# An antibody Fv against a Methylobacterium DUF2171 protein

The target was a DUF2171 domain-containing protein from Methylobacterium, possibly a single domain of it.

Target sequence: MSTEDIREHMPVIGSDDVHVGTVDHLEGQRIKMTKTDEDAGGKHHYLHIDSIASVADGRITLNRTAAQAKDEWATAD

Starting heavy-chain (VH) and light-chain (VL) sequences: VH: QVQLVQSGAEVKKPGSSVKVSCKASGYTKTLRNFNWVRQAPGQGLEWMGEIDPEDDDTYYNEKFKAKATITADKSTSTAYMELSSLRSEDTAVYYCARISESTLSGFAYWGQGTTVTVSS VL: DIQMTQSPSSLSASVGDRVTITCRASQDISRGLNWYQQKPGKAPKLLIYYANKLASGVPSRFSGSGSGTDFTFTISSLQPEDIATYFCQQGYHLPYTFGGGTKVEIK

Backbone model:
Amino acid sequence: MSTEDIREHMPVIGSDDVHVGTVDHLEGQRIKMTKTDEDAGGKHHYLHIDSIASVADGRITLNRTAAQAKDEWATAD
Amino acid sequence: QVQLVQSGAEVKKPGSSVKVSCKASGYTKTLRNFNWVRQAPGQGLEWMGEIDPEDDDTYYNEKFKAKATITADKSTSTAYMELSSLRSEDTAVYYCARISESTLSGFAYWGQGTTVTVSS
Amino acid sequence: DIQMTQSPSSLSASVGDRVTITCRASQDISRGLNWYQQKPGKAPKLLIYYANKLASGVPSRFSGSGSGTDFTFTISSLQPEDIATYFCQQGYHLPYTFGGGTKVEIK
């Protein structure tokens, strides 16, 4: 699995096929997701690249459910 | 070939403030966040915080959150850090740094450092 | 915060010697560990990233290993230009944190 294939605007999907967010940018080992996504509440959220199961078919699939991802994600100050 | 050029050394009195700048040349879309790192005399390195100049999203090391204000100007590819209510223990070299294009990488790009000296 | 414990704090070795520096993280950081060289009056220079990957333009005598909490940095054959202070740094979780440094000198 290669983070080099990750691009801006890719959807981020839980292991349960539920939408989590949309890629804004990769910074270090964190996926920054857009604040304009429906589930974002107007804030950028961050997930660690260790949560990635695969990058394929124009999307990131996580190794945990969308609900689990949202329990783990972080916001900036 | 990314270069980070910082503002010059500063000598300040206690209670004043200072604003350090870091200008990037060769900016690309994959080189986003500016990071600030301090090094007090005879001490190690401490990460202070970061800013994404595209949207001003910031994250502070809690230790420095009351001391430092990090800002950026996307149009000039410049980040700033203002240190307030200066005290003698704020005497240090302040570096800006950026992670390379690889998401696995560490800080590949460093400014030359800005020495801030706080003395009566 | 993840604490990085680096040892030794200083060492002296002869040209040609193998030099080993260790770094321990207070919690699992997978391979999110970087190594820097810093010479007096200069900014740090990235040598090794992601535990064992050599940064661009860095001589192959520098290497790194480890995963989880225990990491090792090695200079296979010390050269006069390697006199510097070396730092580890975890880039796994914010806030990023550095080890205390290891000053390397030639006998």

The site spanned the target strands carrying H25, E27, R30, K32, Y46 and H48, the neighboring loops, helical residues such as T3 and D50, and the tail from A74 to D77. Numbering is sequential along each chain, not by an antibody scheme. All structures and binding outcomes were computed rather than measured. Each candidate was built on the working design, the best so far, and compared with it.

## CDR-H2 and CDR-L3

The first candidate carried heavy-chain D55E. The aspartate had formed a salt bridge with target K32 and hydrogen-bonded to H44, close to the like-charged D24. The sequence containing D55E was predicted to bind much more loosely. No reliable pose emerged, so contacts could not explain the loss.

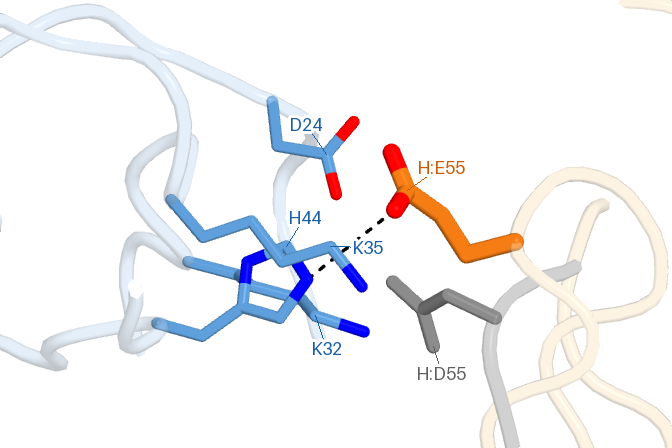
Heavy-chain D55E near target D24, K32, K35 and H44, with the old side chain gray, the new one orange and target residues blue. The close-ups each come from a single predicted structure, whose polar contacts are dashed; a bond that most other predictions lack is treated as absent in the text.

Light-chain Y92F changed a tyrosine that lay against target H48 and D50 and hydrogen-bonded to both. It appeared to impair predicted binding. Phenylalanine kept the packing and the backbone bond to H48 but lost the bond to D50, suggesting that the hydroxyl helped in this pose.

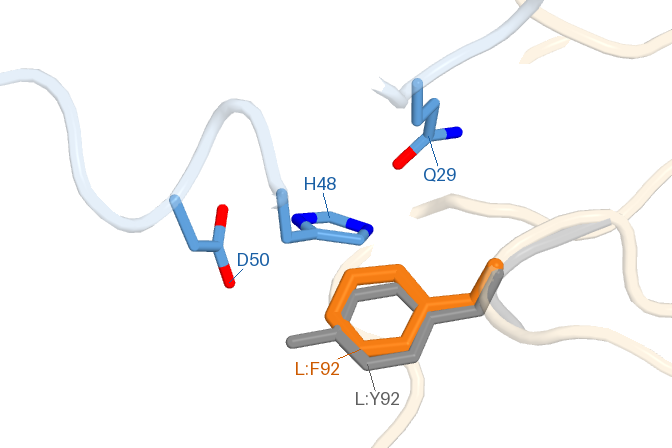
Light-chain Y92F beside target Q29, H48 and D50.

Next came heavy-chain Y59L with light-chain Y96F. The first tyrosine had only grazed target T75 to D77, and the second R30. This variant was expected to bind more tightly, and it became the working design. Leucine settled against target Y46 and A76, and phenylalanine against R30. Heavy-chain N33 gained a hydrogen bond to target Y46, and light-chain S30 and R31 reached target D50. Smaller, less polar side chains may have allowed closer seating, though neither substitution was tested alone.

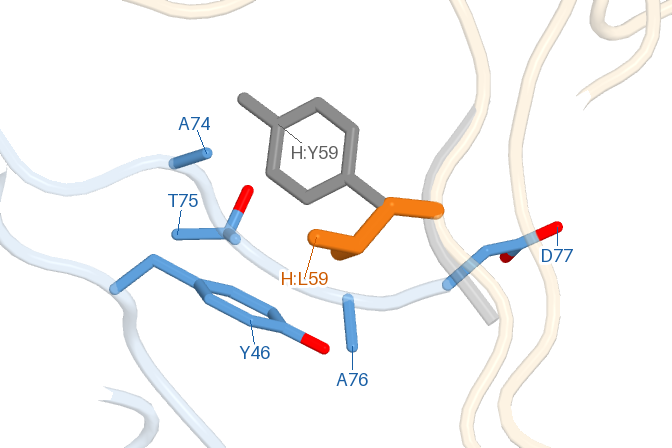
Heavy-chain Y59L near target Y46 and A74 to D77, with the old binder laid onto the new pose.

## Around target E27, Q29 and K32

Heavy-chain L104P was paired with the reversion light-chain F96Y. L104 had touched target Q29 and I49, with a backbone hydrogen bond to Q29, while F96 rested on target R30. The pair seemed to disfavor the modelled complex. Proline, which lacks a backbone NH, retained only the I49 contact. Tyrosine hydrogen-bonded to R30, but the N33, S30 and R31 contacts just gained disappeared. Either change could have been responsible.

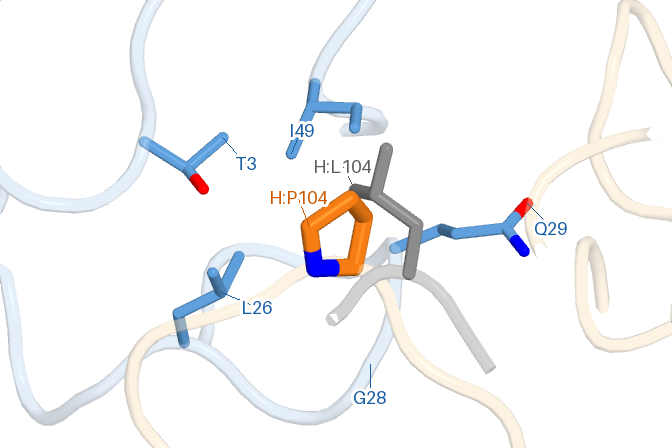
Heavy-chain L104P near target G28, Q29 and I49.

Heavy-chain I99K replaced an isoleucine lying against target E27 and G28. Following this substitution, predicted binding was much weaker. Lysine hardly reached either residue and made no salt bridge with E27, while heavy-chain L104 lost its bond to target Q29. The position apparently suited a compact hydrophobe better than a flexible charge.

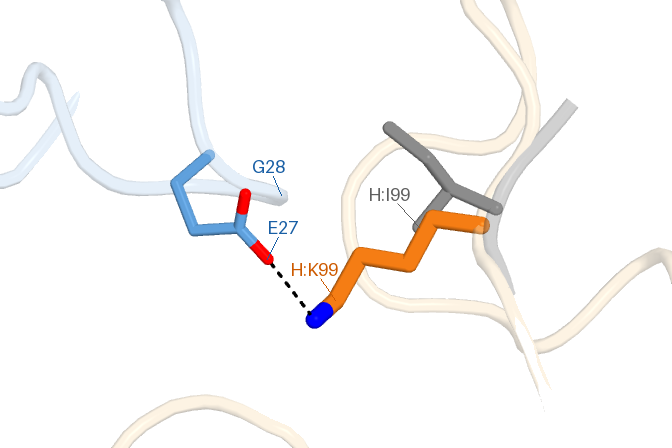
Heavy-chain I99K by target E27 and G28, with the old binder laid onto the new pose.

Heavy-chain D52W/D57Y exchanged aspartates that both formed salt bridges with target K32; D57 also touched H44. The variant was a far worse binder by prediction, with no dependable pose. Replacing both charges around the lysine with bulky rings was a plausible cause.

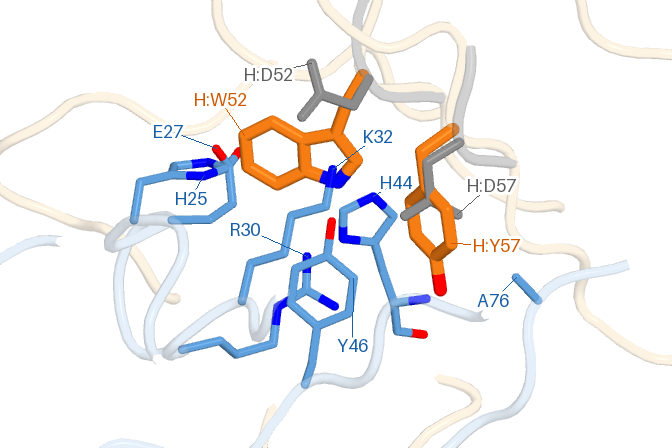
Heavy-chain D52W/D57Y near target K32, H44 and Y46, with the variant laid onto the earlier pose.

Heavy-chain I99L came with light-chain S30K. I99 had contacted target E27 and G28, and S30 had hydrogen-bonded to target D50. The resulting sequence was predicted to bind much more loosely. Leucine kept only E27, and lysine scarcely met D50 despite its opposite charge. Light-chain R31 also lost its backbone bond to D50, so a long side chain at position 30 may have unseated that loop.

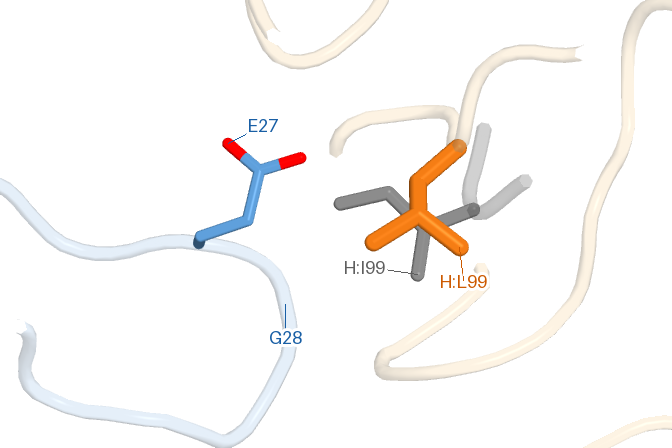
Heavy-chain I99L against target E27 and G28.

Heavy-chain D57Y was then combined with light-chain Y92W. D57 had bridged to target K32 and touched H44, while Y92 now lay only against target H48. The combination appeared to impair computed binding severely. Tyrosine touched K32, H44 and Y46 without the salt bridge, and tryptophan spread across Q29, H48, I49 and D50. Meanwhile, heavy-chain N33 and L104 lost their hydrogen bonds to target Y46 and Q29. The added bulk probably displaced more useful contacts.

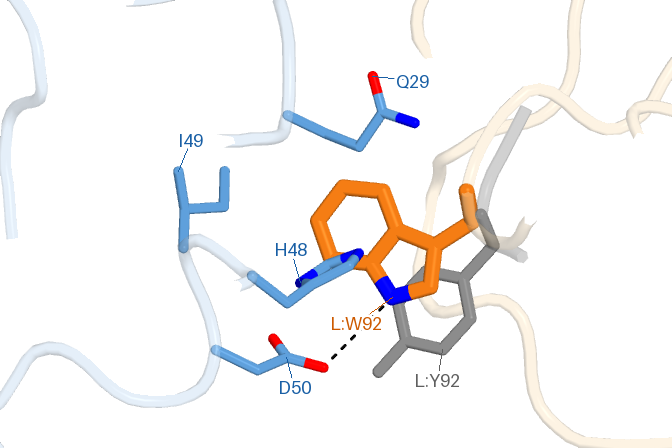
Light-chain Y92W near target Q29, H48, I49 and D50, with the old binder laid onto the new pose.

Another candidate joined heavy-chain L104W to light-chain Y92W, replacing the leucine at target Q29 and I49 and the tyrosine at H48. It was expected to bind far less tightly than the working design. Both tryptophans touched Q29, but position 104 lost its backbone bond and I49, and heavy-chain I99 left target E27 and G28. Crowding seemed likely, though neither ring could be singled out.

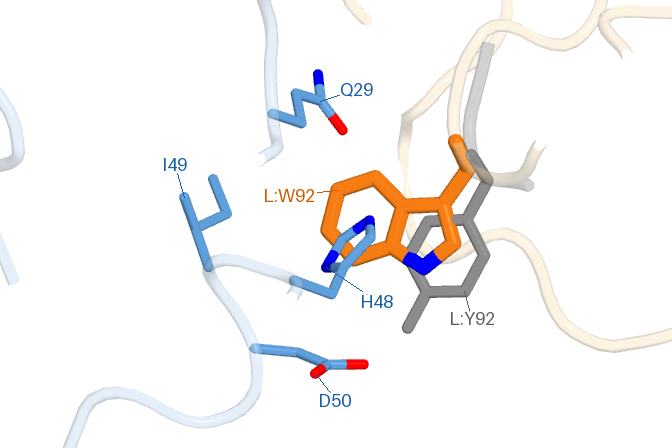
Light-chain Y92W among target Q29, H48 and D50, with the old binder laid onto the new pose.

## The heavy-chain loops

Heavy-chain R32S/T103H altered an arginine that bridged to target D24 and touched H25, close to the like-charged K32, and a threonine that only brushed target T3. The pair seemed to favor the modelled complex and was carried forward. Serine made little contact, while histidine hydrogen-bonded to T3 and lay against T3 and E4. Longer reach toward this helix, relief of repulsion from K32, or both may have outweighed the lost salt bridge.

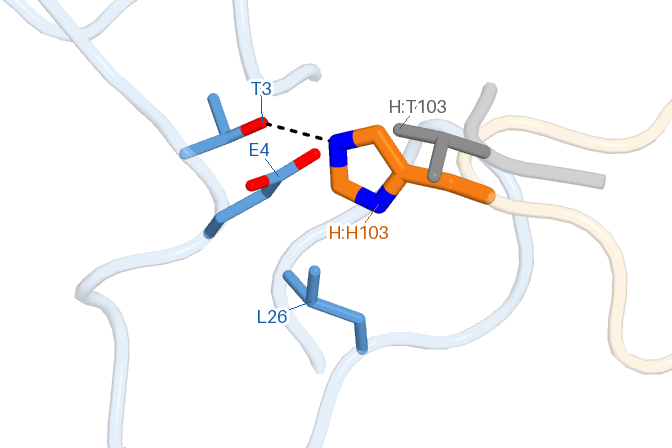
Heavy-chain T103H near target T3, E4 and L26.

Heavy-chain D55E was tried again, now replacing an aspartate that only hydrogen-bonded to target H44. Following the substitution, predicted binding was stronger, and the candidate became the working design. Glutamate kept that bond, leaned on H44 and reached target K35 for a salt bridge. Since the same change had hurt the starting design, its extra length apparently paid off only in the altered background.

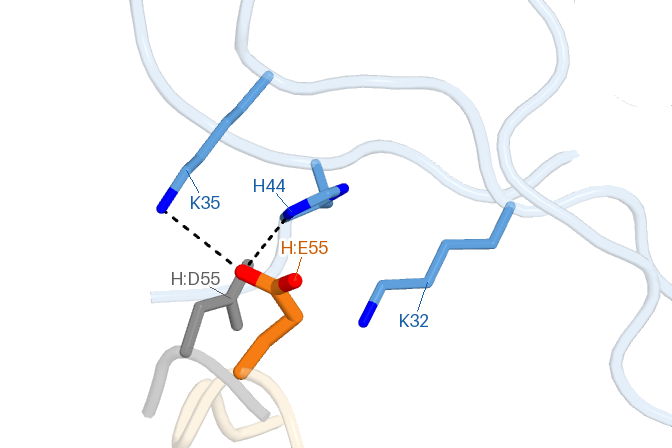
Heavy-chain D55E near target K32, K35 and H44.

Heavy-chain N33T changed an asparagine that lay against target E27, with a backbone bond to it and a hydrogen bond to Y46. The variant was a far worse predicted binder. Threonine made neither bond, and heavy-chain I99 lost target E27 and G28. The shorter, branched side chain probably could not reproduce the amide's geometry.

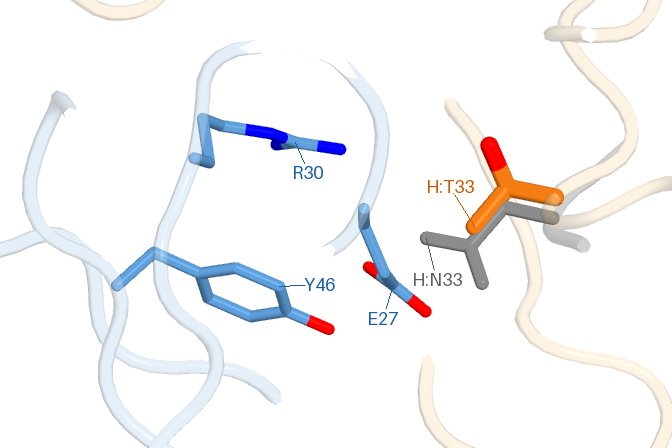
Heavy-chain N33T near target E27, R30 and Y46.

## The target's tail and central strands

Heavy-chain D56G accompanied light-chain Y92R. D56 had only skimmed target D77, and Y92 rested on target H48. This sequence was predicted to bind about as tightly as before and was not kept. Glycine made no steady contact. Arginine retained H48 and hydrogen-bonded to target S51, but approached the like-charged R64, so gains and costs may have cancelled.

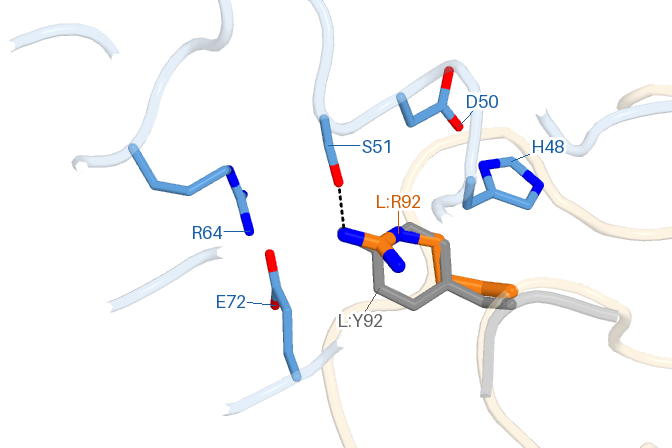
Light-chain Y92R near target H48, S51 and R64.

Heavy-chain D52G/T58N changed an aspartate bridging to target K32 and a threonine whose backbone bonded to that of target D77. The pair appeared to impair modelled binding. Both interactions vanished, and either loss could have accounted for the result.

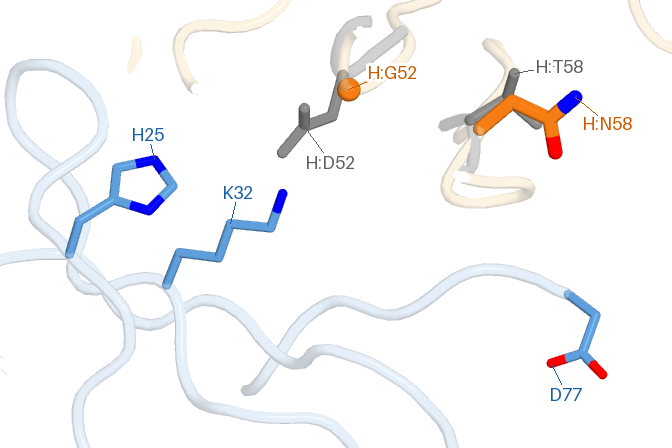
Heavy-chain D52G/T58N near target H25, K32 and D77.

Heavy-chain N33W revisited the asparagine bonded to target E27 and Y46. This variant was expected to bind far less tightly. Tryptophan hydrogen-bonded to E27 but merely touched Y46, and heavy-chain D57 lost its salt bridge with target K32. Together with N33T, this suggested a need for asparagine's particular size and bonding pattern.

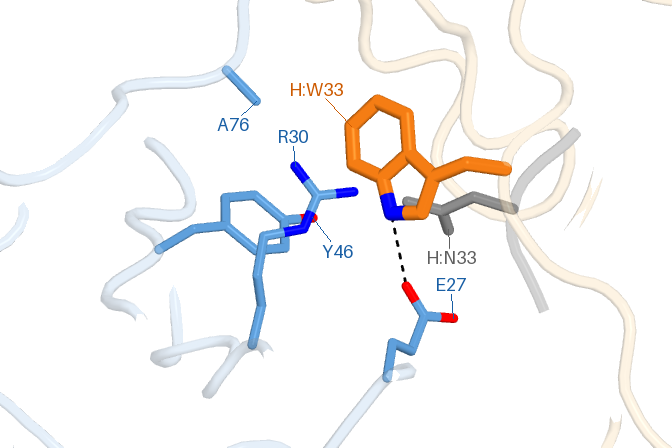
Heavy-chain N33W near target E27, R30 and Y46.

Heavy-chain D56P/L59F replaced the aspartate skimming target D77 and the leucine nestled against Y46, A74 and A76. The pair seemed to disfavor the computed complex. Proline made no steady contact, while phenylalanine kept leucine's partners and added T75. The contacts offered no clear explanation, though proline may have strained the loop.

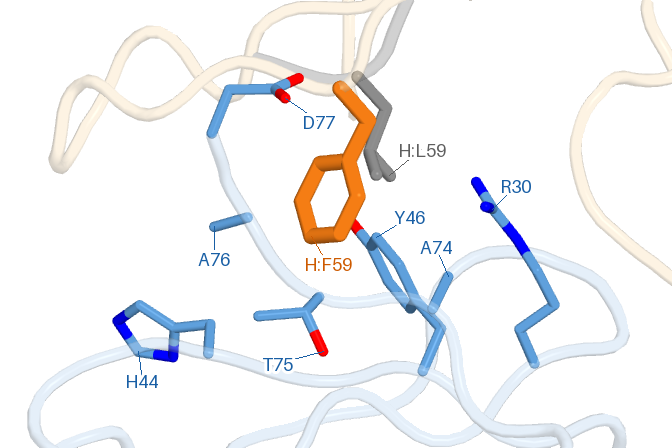
Heavy-chain L59F near target Y46 and A74 to A76.

Heavy-chain I99L was tested alone, replacing the isoleucine against target E27 and G28. Predicted binding stayed about as strong, and the working design was unchanged. Leucine held E27 but not G28. This tolerance pointed to light-chain S30K as the likelier cause of the earlier paired loss, although the background had since changed.

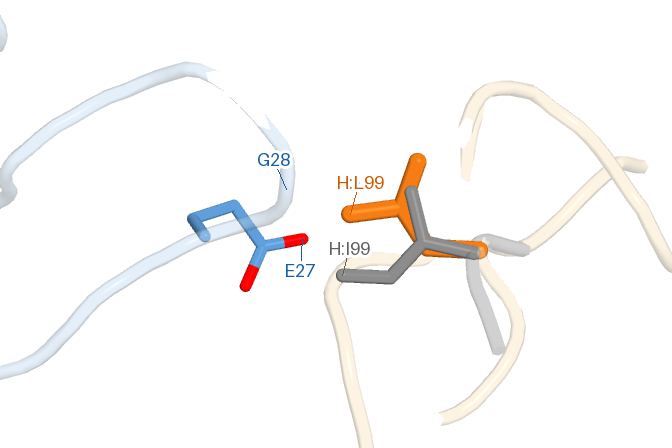
Heavy-chain I99L beside target E27 and G28.

Light-chain G32H added a side chain where glycine had made only glancing contact with target Q29, H48 and D50. The variant was a much worse predicted binder. Histidine pressed against Q29 and H48, while heavy-chain H103 lost its packing with target T3 and E4, and heavy-chain I99 lost target G28. Glycine's small size had probably permitted a close approach.

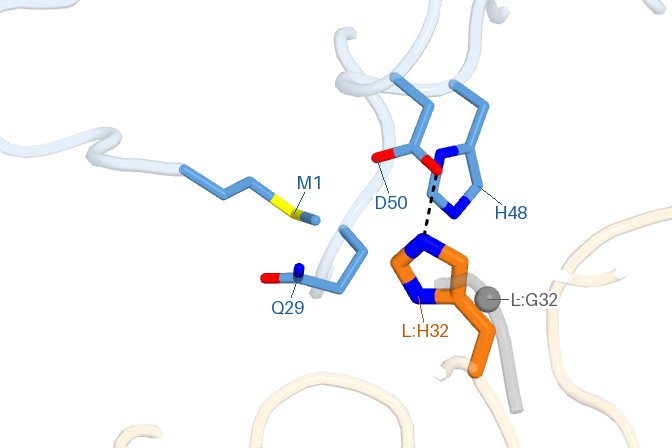
Light-chain G32H near target Q29, H48 and D50.

## What the predictions favored

The best design carried heavy-chain R32S/D55E/Y59L/T103H and light-chain Y96F. It had a confidently modelled interface and was predicted to bind far better than the start.

Final sequences: VH: QVQLVQSGAEVKKPGSSVKVSCKASGYTKTLSNFNWVRQAPGQGLEWMGEIDPEEDDTLYNEKFKAKATITADKSTSTAYMELSSLRSEDTAVYYCARISESHLSGFAYWGQGTTVTVSS VL: DIQMTQSPSSLSASVGDRVTITCRASQDISRGLNWYQQKPGKAPKLLIYYANKLASGVPSRFSGSGSGTDFTFTISSLQPEDIATYFCQQGYHLPFTFGGGTKVEIK

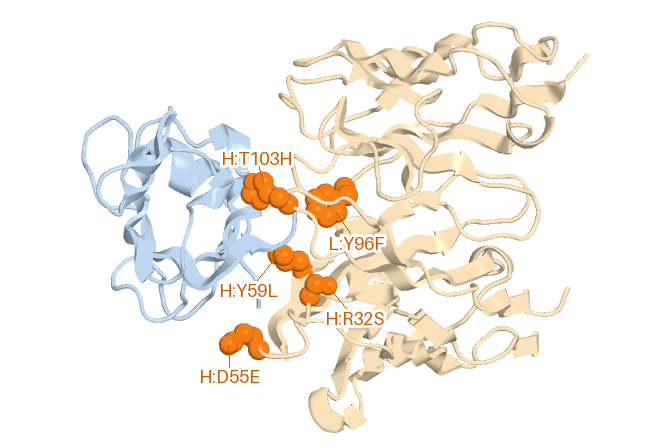
The final complex, with the target pale blue, the binder pale orange and side chains differing from the start shown as orange spheres.

The predictions favored an acidic CDR-H2, with heavy-chain D52 and D57 at target K32 and, in the later background, E55 at target K35 and H44. At the center, they favored heavy-chain N33 linking target E27 and Y46, and isoleucine or leucine at heavy-chain 99. Moderate hydrophobes suited the nearby surfaces: heavy-chain L59 at target Y46 and the tail, heavy-chain L104 at target Q29 and I49, and light-chain F96 at target R30. Heavy-chain H103, introduced together with S32, reached target T3 and E4, while small light-chain S30 and G32 apparently let their loop approach target D50.

The predictions argued against removing the acids around target K32, losing the backbone bonds to target Q29 and D77, crowding Q29 with large rings, or introducing lysine simply because a target acid lay nearby. Added contact often accompanied weaker predicted binding when established interactions were lost elsewhere.